The starting design is an 84-residue minibinder that rests its third and fourth helices against cytochrome c6 from Chlorolobion braunii. None of the binders described here has been made or assayed, so all structures and effects on binding are predictions.

Target sequence: EADLALGKAVFDGNCAACHAGGGNNVIPDHTLQKAAIEQFLDGGFNIEAIVYQIENGKGAMPAWDGRLDEDEIAGVAAYVYDQAAGNKW

Starting binder sequence: SVAEYYRKADFEKYSLEEYKEAAEEIAEAYGKGEISEKEKEELLSRAESYFYKRALEEGMSEREAVEKLIDLNREAVRVALRAQ

The predicted pose of the binder on its target:
Amino acid sequence: EADLALGKAVFDGNCAACHAGGGNNVIPDHTLQKAAIEQFLDGGFNIEAIVYQIENGKGAMPAWDGRLDEDEIAGVAAYVYDQAAGNKW
Amino acid sequence: SVAEYYRKADFEKYSLEEYKEAAEEIAEAYGKGEISEKEKEELLSRAESYFYKRALEEGMSEREAVEKLIDLNREAVRVALRAQ
């Protein structure tokens, strides 16, 4: 099962460079808010789509497969999902 | 305070090095408990946004600019942990 504490640590140390507070420094409208994820992420608001984009990257977002391990990717995807689903951002 | 200083800062005029210094000072203040996590996130996000725009203006590709941001963020986390 995904580890949300690990996910937050991974997010803060890596993803927050562009996504701090659930935003987006590269494409400002493509935030990590639930509605934005539903609108802009290929596959919409679901955990498998979030994992896929983290693994493979998109545009300026680098692929994290090979840079983060499987538990780290699962953790940060779950963290993003939990933050967005709960309006915690 | 660090928060007041950077809320008023004219980031449009900062160099890439000055954005890095700002990020580290903001992270240090957070690590010391002087600013909240939300204040840190807001101030870092602003500094990082301006860093990204300036990196592009200086001729970096989007991917290179993003990699520089990742490096900057990692150093900020290190500074915050050291200051705790």
């Amino acid at each position: 099962e995904a580890d949300l504490a690990l996910g937050k640590a991974v997010f803060d140390g890596n993803c927050a460079a562009c996504h701090a507070g659930g935003g987006n420094n590269v494409i400002p409208d493509h935030t990590l808010q639930k509605a934005a994820i539903e609108q802009f992420l290929d596959g919409g608001f679901n955990i498998e789509a979030i994992v896929y984009q983290i693994e493979n990257g998109k545009g300026a977002m680098p692929a994290w497969d090979g840079r983060l391990d499987e538990d780290e990717i699962a953790g940060v995807a779950a963290y993003v999902y939990d933050q967005a689903a709960g309006n915690k951002w | 305070s660090v928060a007041e200083y950077y809320r008023k800062a004219d980031f449009e005029k900062y160099s890439l090095e000055e954005y890095k210094e700002a990020a580290e000072e903001i992270a240090e203040a957070y690590g010391k408990g002087e600013i909240s996590e939300k204040e840190k996130e807001e101030l870092l996000s602003r500094a990082e946004s301006y860093f990204y725009k300036r990196a592009l203006e200086e001729g970096m590709s989007e991917r290179e600019a993003v990699e520089k941001l990742i490096d900057l963020n990692r150093e900020a986390v290190r500074v915050a942990l050291r200051a705790q």

On binder helix 3, Glu37 forms a salt bridge with target Lys8 while lying near the like charge of target Asp12. Binder Glu48 rests against target Ala17, and binder Tyr52 against target Val26.

On binder helix 4, Arg63 hydrogen-bonds to the backbone of target Gly59 and Ala60 and leans on Pro62 in the same loop. Binder Val66 fits against target Cys18, Ala60 and Pro62, and binder Ile70 against target Trp64. Binder Glu67 makes a salt bridge with target Arg67, which also lies near binder Arg74, a hydrogen-bond partner of target Asn14. Binder Asn73 hydrogen-bonds to the backbone of target Asp12 and Gly13 and touches target Ala17.

Each candidate is built from the best design so far, called the parent sequence, and compared with it. Changes always refer to binder residues.

The first candidate, Glu41Thr, outperforms the starting design in silico. On helix 3, glutamate only grazes target Ala20 and Gly21, whereas threonine settles against Ala20, and binder Leu69 gains contact with target Ala17. The closer fit may explain the gain. Thr41 is carried forward.

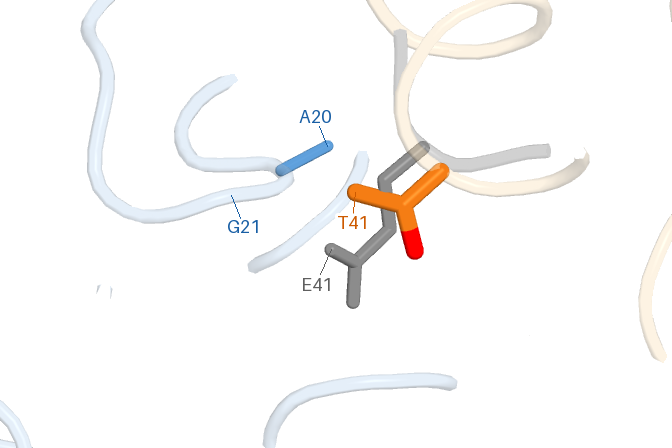
Glu41Thr beside target Ala20 and Gly21, with the old side chain in gray, the new one in orange and target residues in blue. The close-ups each come from a single predicted structure, whose polar contacts are dashed; the text goes by what most predictions agree on, which may be fewer bonds.

Ser45Tyr/Val66Phe/Asn73Trp is strongly disfavored by the calculation. In the parent sequence, Ser45 skims target Ala20 and Asn25, Val66 is nestled against the target, and Asn73 bonds to its backbone. With aromatic rings at all three sites, the binder cannot be placed reliably. Crowding is a plausible cause, though no single change can be blamed, and all are dropped.

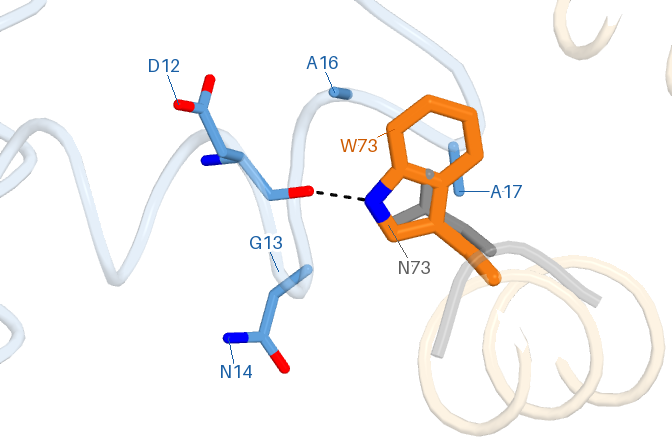
Asn73Trp with target Asp12, Gly13, Asn14, Ala16 and Ala17.

With Ser45Gly, the candidate outperforms the parent sequence in silico and replaces it. Glycine, like serine, makes only glancing contact with target Ala20 and Asn25, so the contacts do not explain the gain. Removing the side chain may give helix 3 more room beside this target loop.

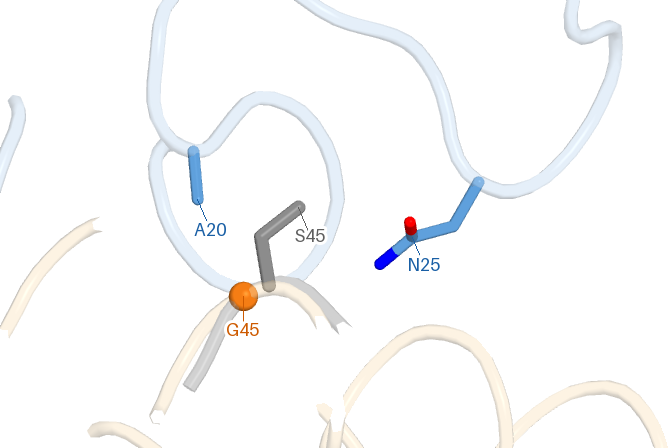
Ser45Gly near target Ala20 and Asn25.

The calculation disfavors Glu48Lys. Lysine keeps the contact with target Ala17 and adds a hydrogen bond to the backbone of target Ala16. Elsewhere, binder Arg63 gains packing against target Ala60, while binder Tyr52 loses a contact it has with target Asn25 in the parent sequence. The cause of the decline is unclear, but an extra hydrogen bond evidently does not guarantee improvement. Glu48 stays.

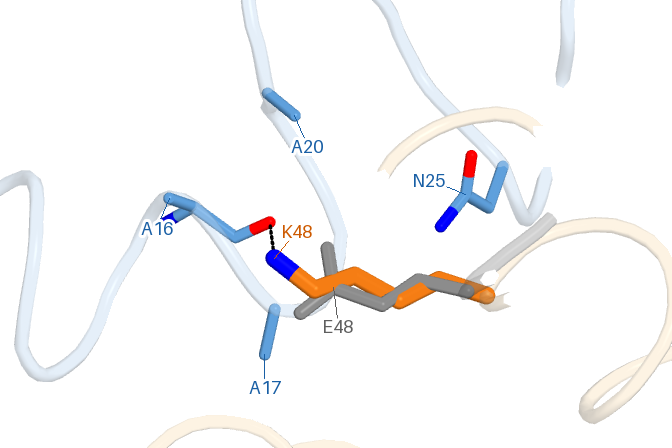
Glu48Lys among target Ala16, Ala17, Ala20 and Asn25.

Tyr52Phe comes out level with the parent sequence and is not adopted. Either ring lies against target Asn25 and Val26, which suggests that the ring supplies this helix 3 contact and the hydroxyl adds little.

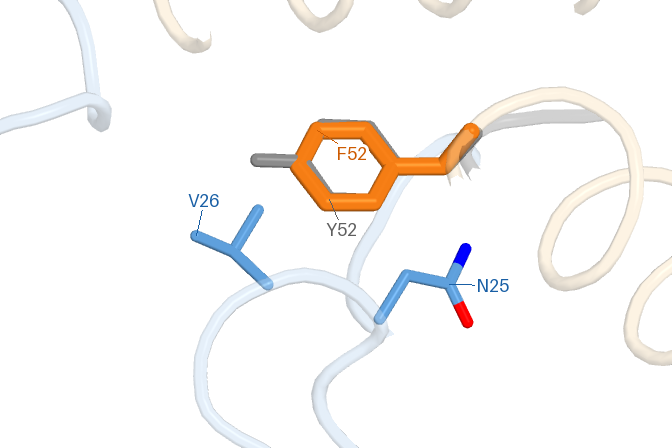
Tyr52Phe next to target Asn25 and Val26.

Glu37Gln underperforms in silico by a wide margin. Glutamine is nearly the same size as glutamate but neutral, so the salt bridge to target Lys8 becomes a hydrogen bond. The like-charge pairing with target Asp12 disappears too, implying that attraction to Lys8 matters more than that repulsion. Glu37 is retained.

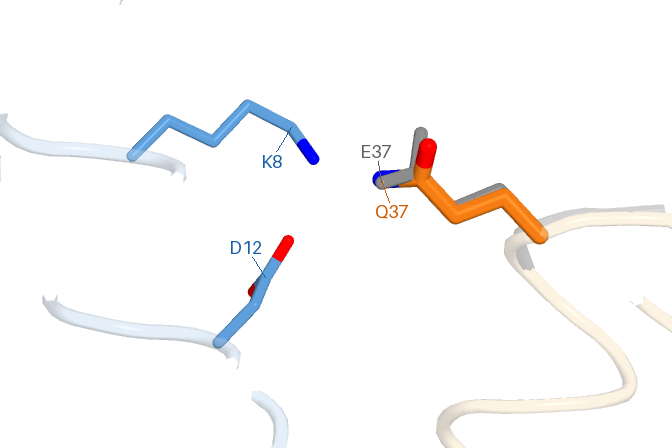
Glu37Gln with target Lys8 and Asp12.

Thr41Asp/Glu48Tyr/Tyr52Phe is slightly favored by the calculation and becomes the parent sequence. Binder position 41 shifts its contact from target Ala20 to Gly21. Tyr48 covers target Ala16 as well as Ala17, while Phe52 keeps target Val26 but leaves Asn25. Binder Arg63 gains contact with target Pro62, binder Leu69 loses its packing against target Ala17, and binder Asn73 gives up its bond to target Gly13. A broad ring is a reasonable partner for alanine methyl groups, but the small gain cannot be assigned to any one change.

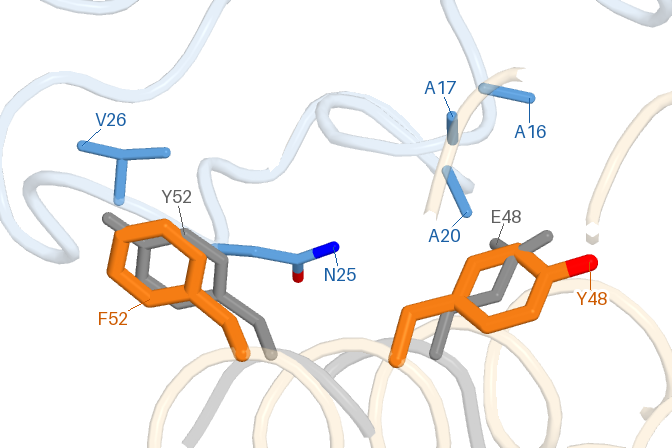
Glu48Tyr and Tyr52Phe facing target Ala16, Ala17, Ala20, Asn25 and Val26.

Val66Ser underperforms the parent sequence in silico. Serine hydrogen-bonds to the backbone of target Ala60 but gives up valine's packing against target Cys18, Ala60 and Pro62. New contacts from binder Leu69 to target Ala17 and from binder Ile70 to target Pro62 do not compensate. This largely nonpolar patch seems to prefer a compact hydrophobic partner, and valine remains.

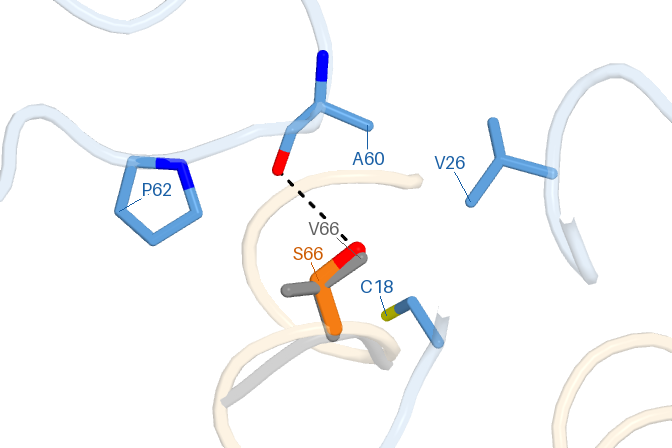
Val66Ser amid target Cys18, Val26, Ala60 and Pro62.

The calculation is essentially indifferent to Arg63Leu. Leucine rests on target Ala60, replacing arginine's hydrogen bonds to the Gly59 and Ala60 backbone and its contact with Pro62. Binder Val66 also loses touch with target Ala60. Nonpolar contact can apparently stand in for those hydrogen bonds, but the parent sequence keeps arginine.

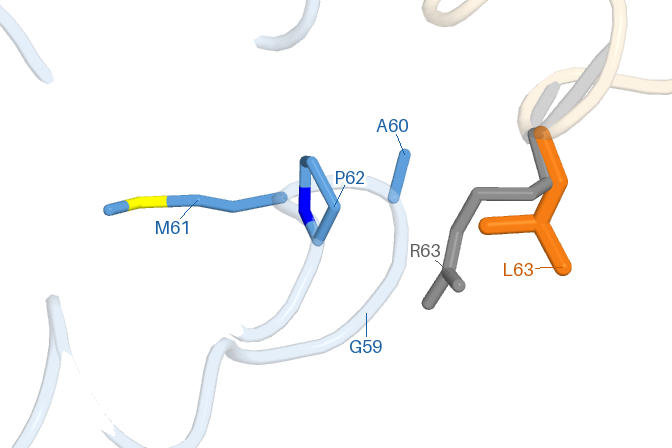
Arg63Leu along target Gly59, Ala60, Met61 and Pro62.

Glu34Leu/Ala47Val/Ala76Met performs about as well as the parent sequence and is set aside. These positions lie in a loop, helix 3 and helix 4, respectively, and none consistently touches the target before or after. Binder Asn73 picks up target Ala16 and binder Val66 loses target Ala60, with no evident net effect.

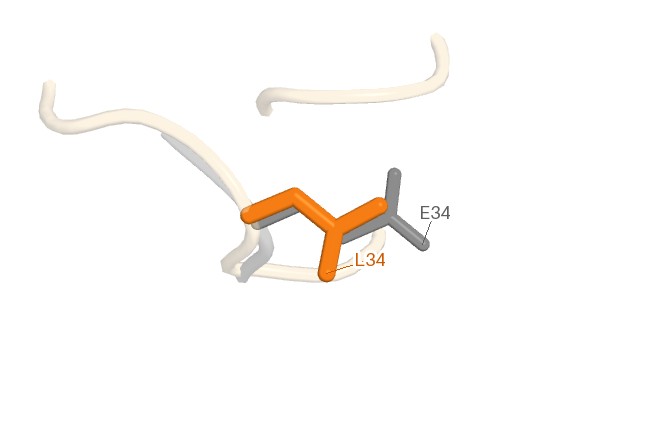
Glu34Leu, with no target residue near enough to be drawn.

Asp41Lys is disfavored by the calculation, so aspartate stays. The contact with target Gly21 is lost, and the new positive charge sits near target Lys8. Repulsion probably outweighs the contacts gained elsewhere: binder Phe52 with target Asn25, binder Ile70 with target Pro62, and a hydrogen bond from binder Asn73 to the target Gly13 backbone.

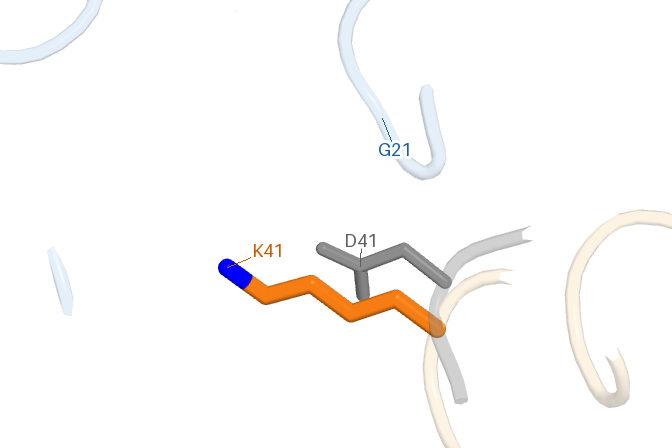
Asp41Lys near target Gly21.

At the same position, Asp41Leu roughly ties with the parent sequence and is not taken up. Leucine only brushes target Ala20 and Gly21, where aspartate sits against Gly21. Neither that contact nor a negative charge appears essential here, which supports reading the lysine result as a penalty for positive charge.

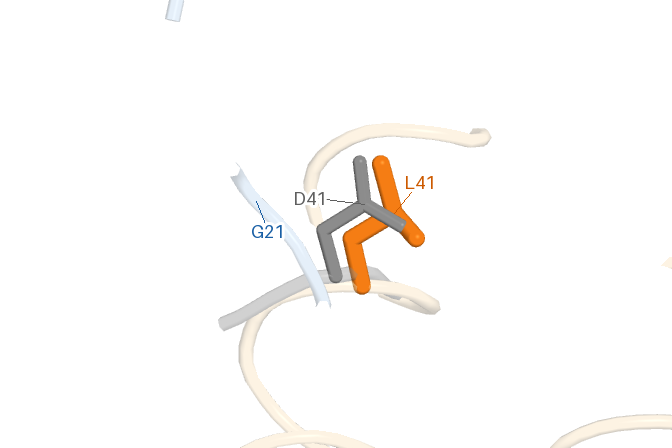
Asp41Leu near target Gly21.

Ser49Ala makes little difference in silico. Both side chains sit on helix 3 at the fringe of target Asn25, so the hydroxyl seems dispensable. Binder Val66 again loses target Ala60 without apparent cost, and the parent sequence is unchanged.

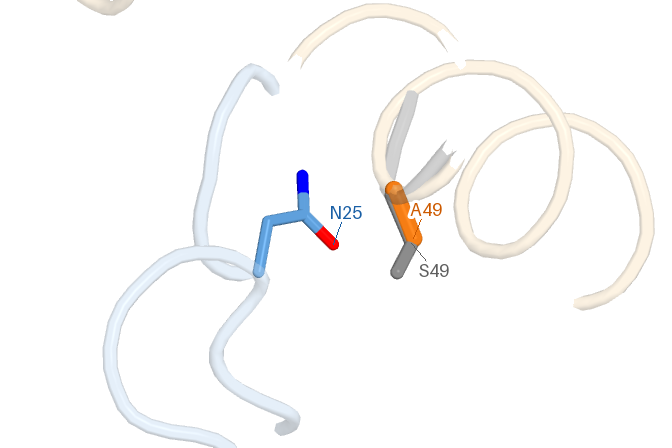
Ser49Ala beside target Asn25.

The calculation heavily disfavors Asn73Val. Valine touches target Gly13 and Ala17, but its side chain cannot reproduce asparagine's hydrogen bond to the target Asp12 backbone. The effects spread: binder Asp41, Tyr48 and Val66 lose contact with target Gly21, Ala17 and Ala60, respectively. Binder Lys40 gains a salt bridge with target Asp12 but approaches target Lys8, and binder Asp41 nears the like charge of Asp12. The amide may therefore help position both helices, and Asn73 is kept.

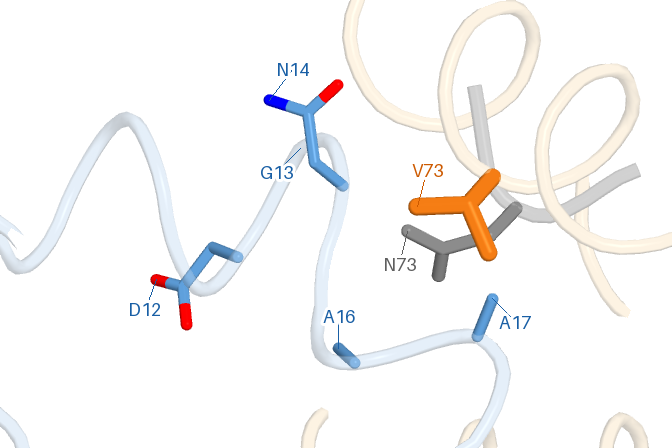
Asn73Val with target Asp12, Gly13, Asn14, Ala16 and Ala17.

Glu37Asp/Asp41Asn/Tyr48Asn underperforms in silico and is discarded. Asp37 preserves the salt bridge to target Lys8, and Asn41 still meets target Gly21. Asn48 trades the ring's cover of target Ala16 and Ala17 for a hydrogen bond to the Ala17 backbone. Binder Lys40 again pairs with target Asp12 near target Lys8, and binder Arg63 leaves target Pro62. Lost packing may be responsible, although the shorter acid at binder position 37 could also contribute.

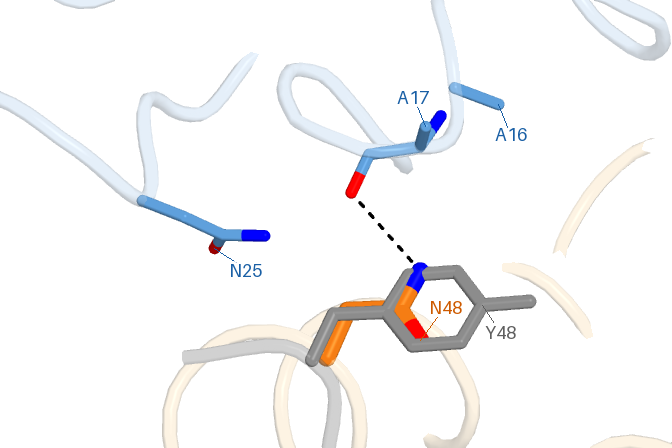
Tyr48Asn by target Ala16, Ala17 and Asn25.

Lys8Gly/Tyr19Leu/Glu34Leu is neither favored nor disfavored, and is not carried forward. The binder's own Lys8 is on helix 1, Tyr19 on helix 2 and Glu34 in a loop, and neither they nor their replacements make lasting contact with the target. Binder Asn73 regains its bond to the target Gly13 backbone without noticeable benefit.

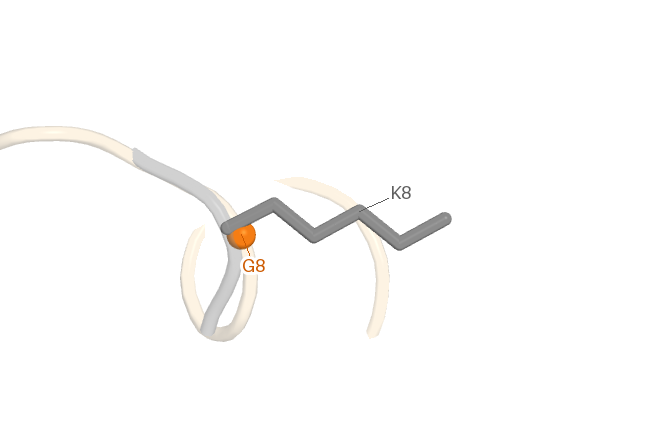
Binder Lys8Gly, with no target residue close enough to appear.

Glu62Gln/Glu67Tyr/Leu69Tyr greatly underperforms the parent sequence in silico and is dropped. On the parent's helix 4, Glu62 grazes target Ala60, Glu67 pairs with target Arg67, and Leu69 lies just within reach of target Ala17, Cys18 and Asn25. The candidate has no dependable modelled placement, so its contacts cannot be read. Loss of the salt bridge and added bulk are both possible causes.

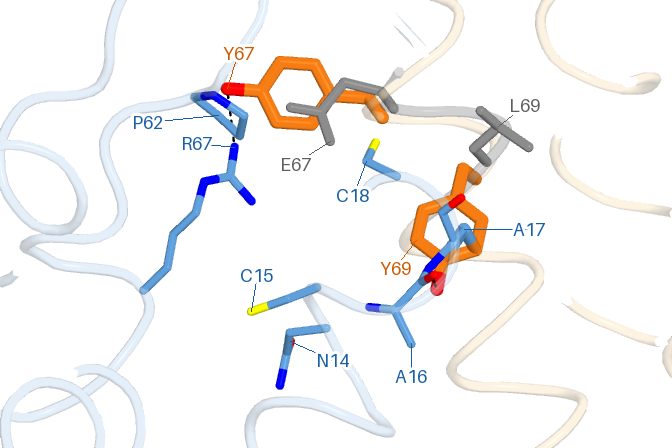
Leu69Tyr and Glu67Tyr with target Asn14 through Cys18, Pro62 and Arg67.

The best design overall carries Glu41Asp/Ser45Gly/Glu48Tyr/Tyr52Phe. It far outperforms the starting design in silico, and its interface is predicted with confidence.

Final binder sequence: SVAEYYRKADFEKYSLEEYKEAAEEIAEAYGKGEISEKEKDELLGRAYSYFFKRALEEGMSEREAVEKLIDLNREAVRVALRAQ

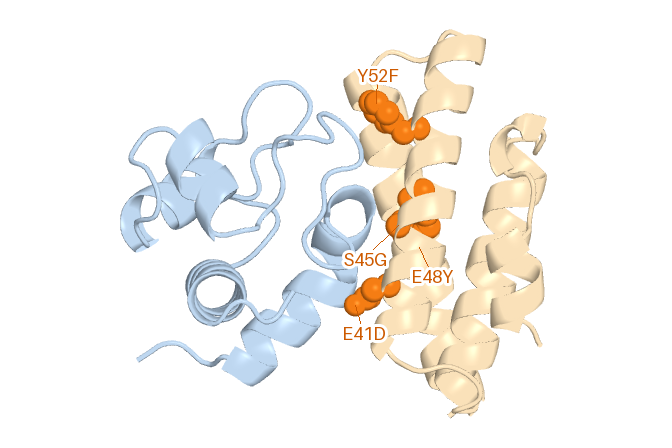
The whole final complex, with the target in pale blue, the binder in pale orange and side chains that differ from the start as orange spheres.

Against this target, the predictions most clearly favor a negative charge at binder position 37, facing target Lys8, and asparagine at binder position 73, bonded to the target Asp12 backbone. They also favor a compact hydrophobic side chain at binder position 66, against target Cys18 and Pro62. Binder Glu67, Ile70 and Arg74 complete the modelled interface with target Arg67, Trp64 and Asn14, though none is varied alone. Binder position 63 accepts either arginine or leucine.

Along binder helix 3, the predictions favor glycine at 45 and accept either phenylalanine or tyrosine at 52, against target Val26. Tyrosine at 48, over target Ala16 and Ala17, belongs to the best combination, and position 41 takes aspartate or leucine about equally well. The changes tried away from the interface offer no computed gain. The predictions argue against lysine at binder positions 41 or 48, neutralizing 37, putting serine at 66, removing the amide at 73, and introducing several large rings at once at an interface that seems to have little room for them around helix 4.